A leucine on a helix rich in charged residues marks this site on a putative acetyltransferase from Rhodobacterales. A 68-residue minibinder lays its β-sheet across that helix and extends its C-terminal tail toward neighbouring loops and strands.

Target sequence: MSAPVIALRRADPADAGKLGAMITEAVTARAWKPRLHSGAEDIAHAGLLIDRGWVTVADCDEETRGFIAREGDFIHALFVASRFQRRGLGAALLRDAQARCPRLDLWTFERNLGAQRFYLRHGFVEVDRTRGDNEEGLPDIHYRWQRPGVAASAAHTHAASFQESQT

Starting binder sequence: VDLSKIKRKEDAIVFIHVFRDRYELVLYYDDGNKVFPLGTIPKEELEEFIKELKEYGFKYEIVPPYKQ

The predicted pose of the binder on its target:
């Protein structure tokens, strides 16, 4: 039994087109999300994230198939090409971030149930919600992970009861 | 940001990405999907920067924040 080889590396400017395409693919697959950005905007955004030095890419089958954008303890984005979801790329990217930081924070939309399950499975807990005071007009959720053994008293798990209903 | 050094404008768009405390600027060319980060400006400088873009003849768009 062999697992696919996943190689993590820092992104470079030449990756912007492929990473932008991953954003476009993911957003257009979400029927619940309004379209706020063009394909050109997605490519430019990926290039910006790369220029800030925030992007680690996951290569699988000799091609770039996912990426994470992290600024310090904040995750701005985590995308995996749809055909490569559930092959461990998201977990590899997230575990790499968890190895580098004692705490991580992110926001995801309430309607993004797959992302919620993924982050809860990886030890994130819900710390706040909004009613959609954002450009999309959609409720979103603040998730936080803290490395075990350094966790504060606020690490109890209201999200864990939600997670049980989703698995 | 020095717009006078950017000579090619015909296929260019300047994307103005909104962040909480600043704008981040990207020069984009449609041919080959070329991306050139231009730096940042504080929130209060947006109007003056747009005036500069218009004076130099750049197309531009304000890009809403990204969220997953």
């Amino acid at each position: 039994m062999s697992a696919p080889v996943i190689a993590l590396r820092r992104a470079d400017p030449a990756d912007a087109g492929k990473l932008g395409a991953m954003i476009t693919e993911a957003v257009t697959a979400r029927a619940w999300k309004p379209r706020l950005h063009s394909g050109a905007e997605d490519i430019a955004h990926a290039g910006l994230l790369i220029d800030r030095g925030w992007v680690t890419v996951a290569d699988c089958d000799e091609e770039t198939r996912g990426f994470i954008a992290r600024e310090g303890d904040f995750i701005h984005a985590l995308f995996v090409a749809s055909r490569f979801q559930r092959r461990g790329l998201g977990a590899a990217l997230l575990r790499d971030a968890q190895a580098r930081c004692p705490r991580l924070d992110l926001w995801t939309f309430e309607r993004n149930l797959g992302a919620q399950r993924f982050y809860l499975r990886h030890g994130f807990v819900e710390v706040d919600r909004t009613r959609g005071d954002n450009e999309e007009g959609l409720p979103d959720i603040h998730y936080r992970w803290q490395r075990p053994g350094v966790a504060a008293s606020a690490a109890h798990t209201h999200a864990a009861s939600f997670q049980e209903s989703q698995t | 940001v020095d717009l006078s050094k950017i000579k090619r404008k015909e296929d260019a768009i300047v994307f103005i990405h909104v962040f909480r405390d600043r704008y981040e600027l990207v020069l984009y060319y449609d041919d080959g999907n070329k991306v050139f980060p231009l730096g940042t400006i504080p929130k209060e400088e947006l109007e003056e920067f747009i005036k500069e873009l218009k004076e130099y003849g750049f197309k531009y768009e304000i890009v809403p924040p990204y969220k997953q």

That leucine, target Leu48, initially meets binder His17, Phe19, Glu24 and Val26. All structures and effects on binding are computed, with none measured by experiment. Each step is made from, and compared with, the best design so far, and changes carry forward only where stated.

## Step 1: Thr40→Ser + Glu61→Leu

Binder Thr40 grazes target Arg52, and binder Glu61 lies near the like-charged target Glu41. The variant ranks lower. It cannot be placed confidently on the target, so contacts do not explain the loss, and neither change can be singled out.

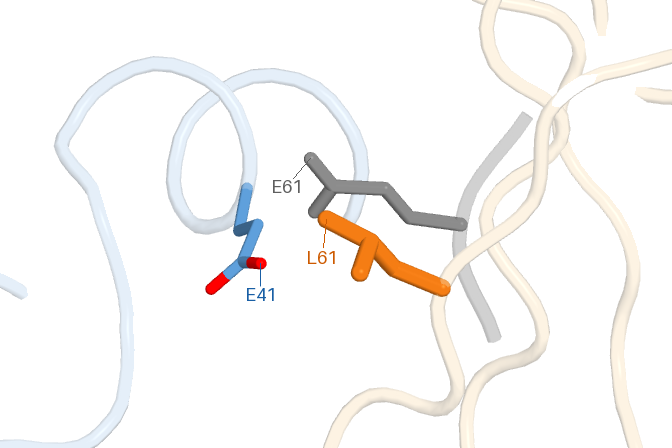
Glu61→Leu beside target Glu41, with the old side chain gray, the new one orange and the target blue. Here and below, any dashes link polar atoms that lie close in one sampled model; the text goes by what most predictions agree on, which may be fewer bonds.

## Step 2: Phe15→Ile

Phe15, on the binder's first strand, rests against Ala40, Glu41 and Ala44 of the target helix. Predicted binding is greatly reduced, and no reliable complex emerges. The small alanines probably leave a shallow surface that a phenyl ring fits better than a branched side chain.

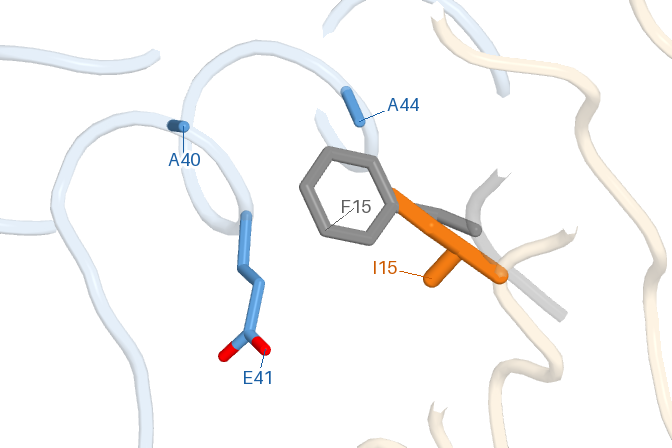
Phe15→Ile with target Ala40, Glu41 and Ala44.

## Step 3: Phe15→Tyr + Val63→Arg

The same ring gains a hydroxyl, while binder Val63, which touches target Glu41 from the fourth strand, becomes long and positively charged. The pair is predicted to be severely damaging, and the binding mode is uncertain. Either change could crowd the helix around target Glu41.

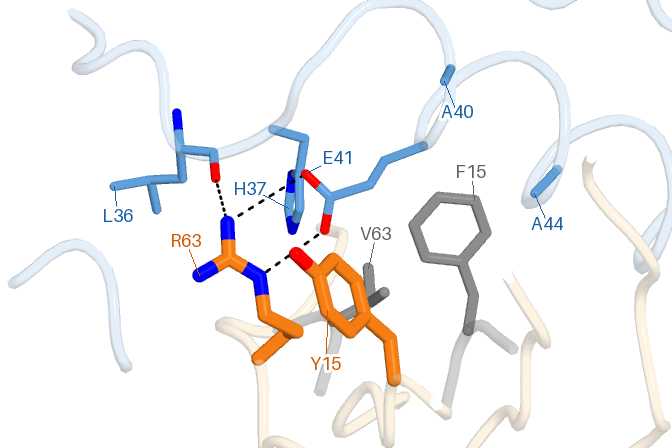
Phe15→Tyr + Val63→Arg with target His37, Ala40, Glu41 and Ala44.

## Step 4: Lys67→Arg

In the binder's tail, Lys67 lies against target Phe109 and Asn134 and forms a salt bridge with Asp140. The modelled interface improves greatly, and the change is kept. Arg67 still meets Phe109 and Asn134 but trades Asp140 for salt bridges with target Glu135 and Glu136. Its broad guanidinium group probably spans adjacent carboxylates better than lysine's single amine.

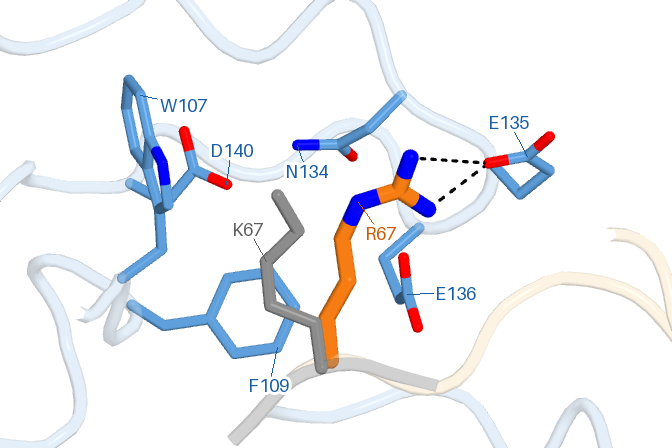
Lys67→Arg among target Phe109, Asn134, Glu135, Glu136 and Asp140.

## Step 5: Pro42→Lys

Pro42 sits in a binder loop and makes no lasting contact with the target. Predicted binding is essentially unchanged, and proline stays. The lysine finds no steady partner either, which is probably why it is tolerated.

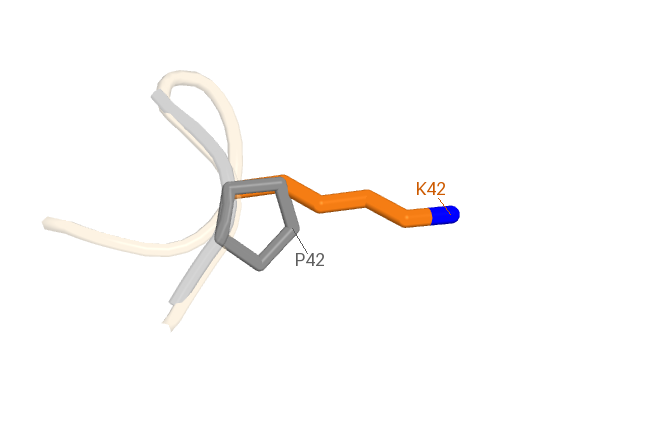
Pro42→Lys, with no target residue near enough to be drawn.

## Step 6: Glu24→Arg

Glu24, on the binder's second strand, touches target Leu48 and forms a salt bridge with target Arg52. With the charge reversed, the design ranks far lower. Its placement is unreliable, but the likely cause is that an attraction to Arg52 becomes a repulsion.

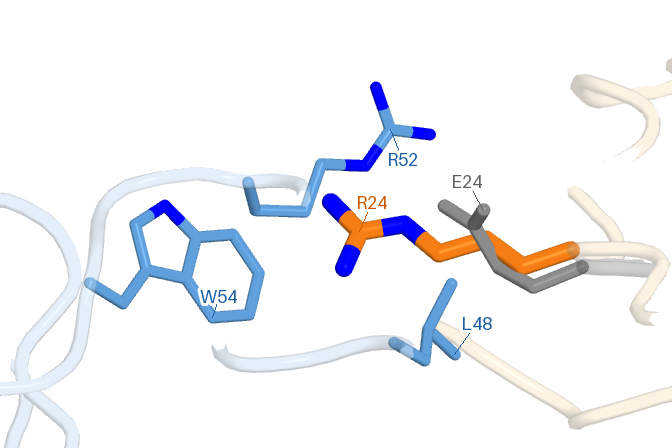
Glu24→Arg with target Leu48, Arg52 and Trp54.

## Step 7: Phe15→Arg

A flexible, charged side chain replaces the binder ring that covers target Ala40, Glu41 and Ala44. The modelled interface deteriorates sharply, leaving no dependable structure. Although arginine could in principle pair with Glu41, it is probably a poor cover for the nonpolar alanines.

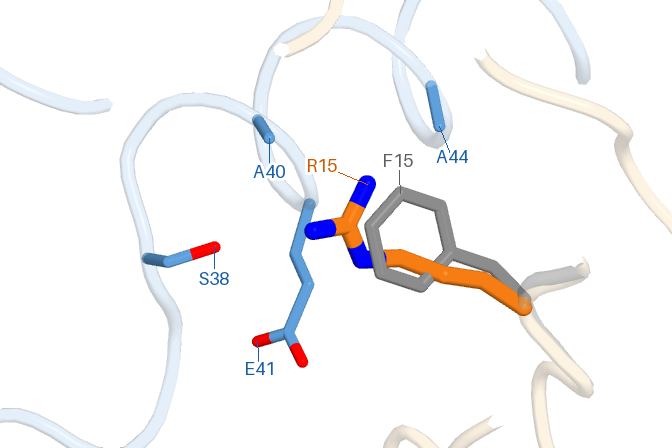
Phe15→Arg, laid onto the earlier design's pose, with target Ala40, Glu41 and Ala44.

## Step 8: Phe15→Trp

The binder side chain over target Ala40, Glu41 and Ala44 stays aromatic but grows larger. This is predicted to be highly damaging, and the complex is not modelled with confidence. Taken with the other replacements here, the result suggests that the patch needs phenylalanine's particular size and shape.

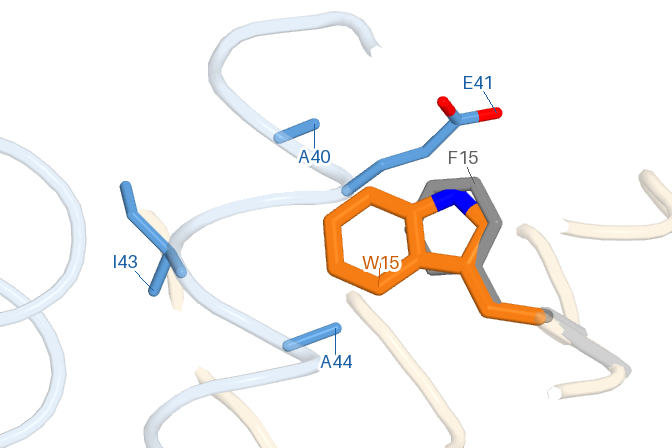
Phe15→Trp, overlaid on the earlier pose, with target Ala40, Glu41, Ile43 and Ala44.

## Step 9: Val63→Ala

Binder Val63, which leans on target Glu41 just before the tail begins, loses two methyl groups. Predicted binding is much reduced, and the binder's position becomes uncertain. Valine may supply both compact packing and a strand preference that steadies the base of the tail.

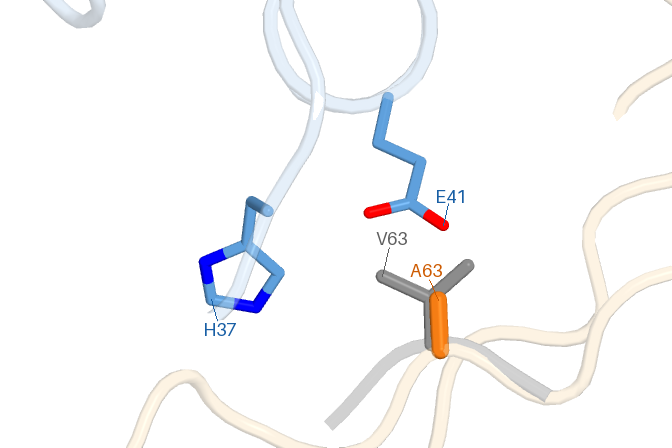
Val63→Ala, superimposed on the earlier pose, with target His37 and Glu41.

## Step 10: Gln68→Val

The binder's terminal Gln68 touches target Ala77 and hydrogen-bonds to the backbone of Leu78, while its own backbone bonds to target Thr108 and Asn112. The variant ranks far lower. Valine meets target Phe79 but, of those earlier contacts, keeps only Thr108, and binder Arg67 swaps target Glu135 for Asp140. Glutamine's reach and amide group probably pin the end of the tail.

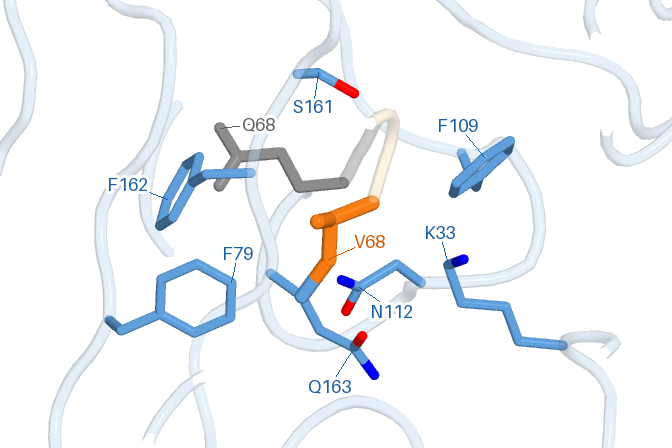
Gln68→Val with target Phe79, Phe109 and Asn112.

## Step 11: Val1→Met + Pro37→Val

Binder Val1 has no stable target contact, whereas Pro37, on the third strand, touches target Asp51. Predicted binding is improved, and both changes carry forward. Val37 reaches target Leu48 as well as Asp51, and binder Val35 gains contact with target Gly47, while Met1 remains unengaged. Valine suits a strand better than proline and could explain the gain, but neither change is tested alone.

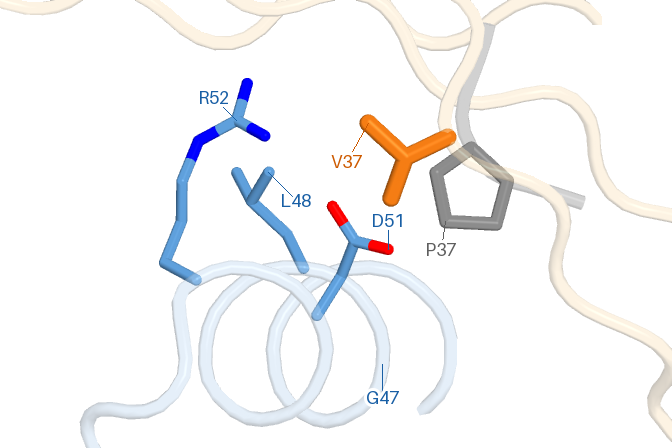
Pro37→Val with target Gly47, Leu48, Asp51 and Arg52.

## Step 12: Arg22→Glu + Glu61→Asn

Arg22, on the binder's second strand, only brushes target Trp54, and binder Glu61 remains near target Glu41. The modelled interface deteriorates greatly, and the new contacts cannot be read reliably. As in step 1, removing the apparent repulsion at Glu61 brings no net benefit, although the accompanying change could mask one.

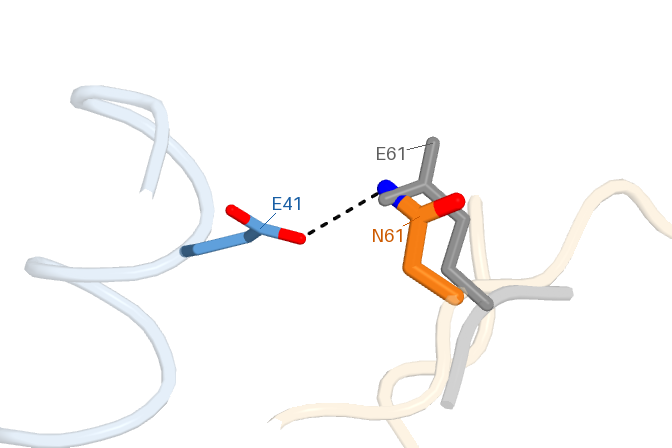
Glu61→Asn beside target Glu41.

## Step 13: Phe19→Pro + Pro64→Arg

Binder Phe19 covers target Leu48 from the first strand. In the tail, Pro64 lies against target Leu36 and His37, its backbone hydrogen-bonded to the latter. Together the changes are predicted to be very damaging, and no trustworthy arrangement results. Proline may disrupt the strand, arginine may loosen the tail, or both.

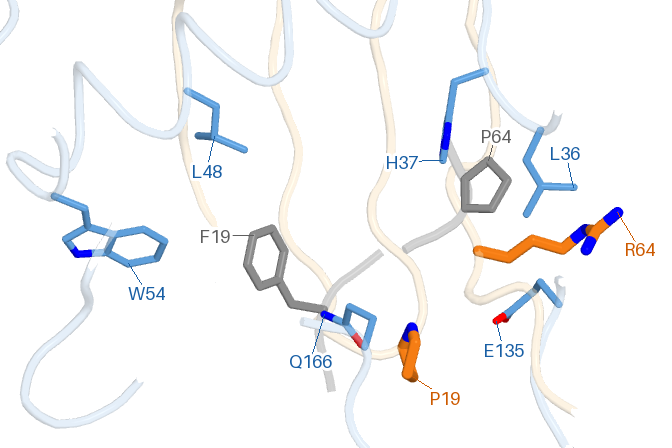
Phe19→Pro + Pro64→Arg, laid onto the earlier pose, with target Leu36, His37, Leu48 and Trp54.

## Step 14: Tyr66→Ile

Tyr66, in the binder's tail, nestles among target His37, Asp42 and His45, hydrogen-bonding to the Asp42 side chain and the backbone of Glu41 and Asp42. Predicted binding is strongly reduced. Isoleucine touches target Ile23, His45 and Phe79 but makes none of those bonds, which suggests that nonpolar packing cannot replace the tyrosine's polar anchoring.

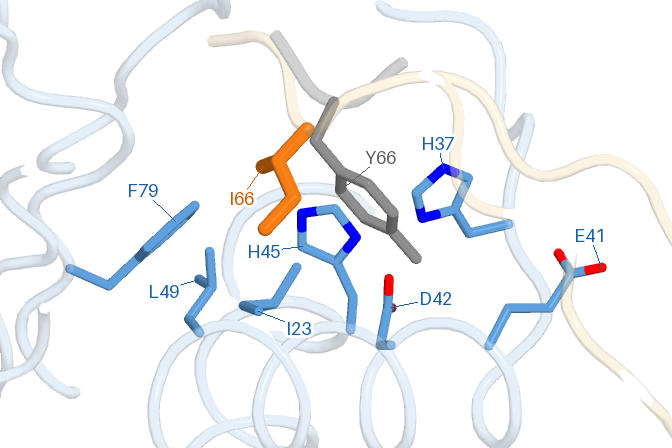
Tyr66→Ile among target Ile23, His37, Asp42, His45 and Phe79.

## Step 15: Val18→Ile + Pro65→Met

Val18, on the binder's first strand, has no consistent target partner, while Pro65 in the tail rests on target Glu135. This design ranks far lower and lacks a well-defined binding mode. A more flexible tail is one possible cause, though the two effects cannot be separated.

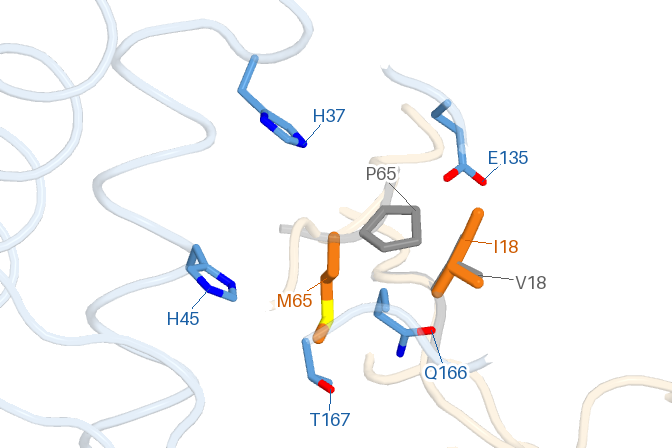
Val18→Ile + Pro65→Met, overlaid on the earlier pose, with target His37, His45 and Glu135.

## Step 16: Pro65→Asn

The binder proline against target Glu135 is now replaced on its own. The modelled interface deteriorates severely. Asn65 only skims target His37 and Glu135, and binder Arg67 loses its packing against target Glu136. Proline's rigid ring probably aims the tail, a role that neither asparagine nor methionine would fill.

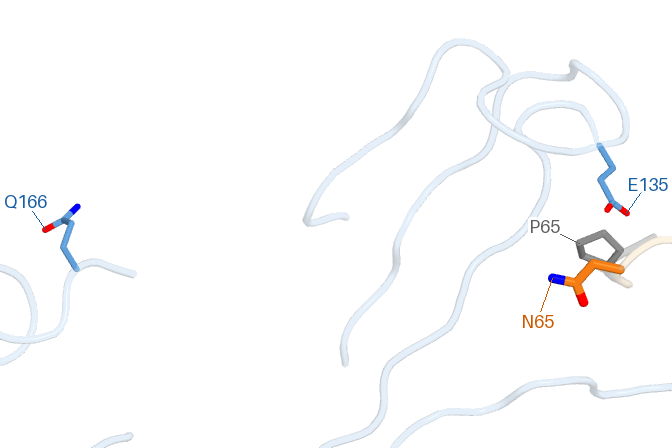
Pro65→Asn with target Glu135 and Gln166.

## Step 17: His17→Phe

His17, on the binder's first strand, contacts target His45 and Leu48. The change is predicted to be advantageous and is retained. Phe17 keeps both contacts and adds target Ala44, which binder Val26 releases. Elsewhere, binder Phe19 reaches target His76, Arg22 forms a salt bridge with target Glu71, and Thr40 hydrogen-bonds to target Arg52. A nonpolar ring likely suits the surface between Ala44 and Leu48 better than imidazole does.

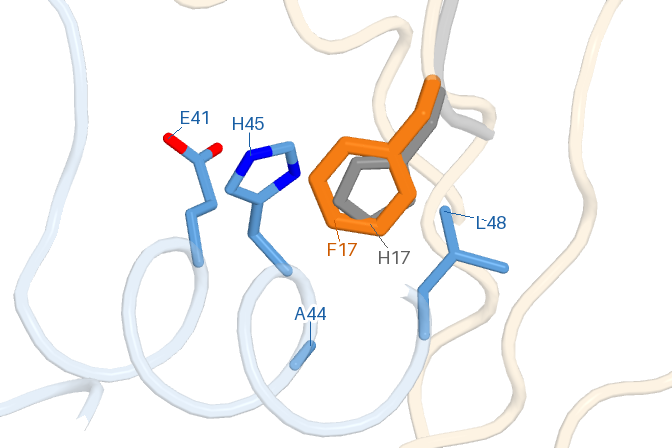
His17→Phe with target Glu41, Ala44, His45 and Leu48.

## The resulting design

The overall best design carries Val1→Met + His17→Phe + Pro37→Val + Lys67→Arg. It ranks far higher than the start, and its interface is predicted with confidence.

Final binder sequence: MDLSKIKRKEDAIVFIFVFRDRYELVLYYDDGNKVFVLGTIPKEELEEFIKELKEYGFKYEIVPPYRQ

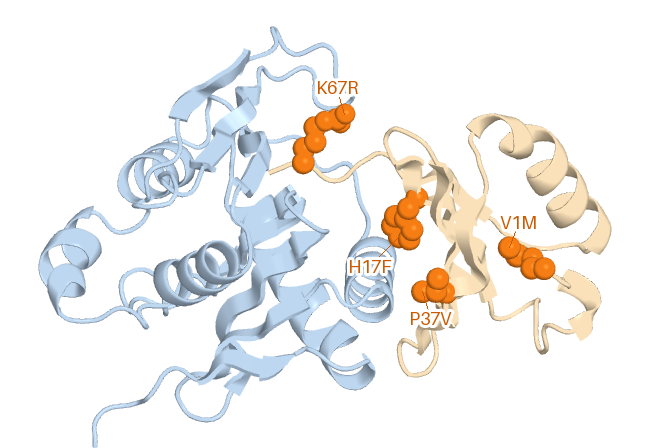
The whole final complex, with the target pale blue, the binder pale orange and side chains that differ from the start as orange spheres.

Against the target helix, the predictions favor a closely fitted, largely nonpolar sheet. Binder positions 15 and 17 prefer phenylalanine over target Ala40, Ala44 and Leu48, flanked by binder Phe19 and Val37, whose individual contributions are untested. An acidic side chain at binder position 24 complements target Arg52, and valine at 63 fits against target Glu41.

In the binder's tail, they favor a rigid proline at 65, a hydrogen-bonding tyrosine at 66, arginine at 67 for target Glu135 and Glu136, and glutamine at 68 to reach the target backbone. They argue against resizing or charging binder Phe15, reversing the charge of Glu24, trimming Val63, or exchanging the tail's hydrogen-bonding side chains for aliphatic ones.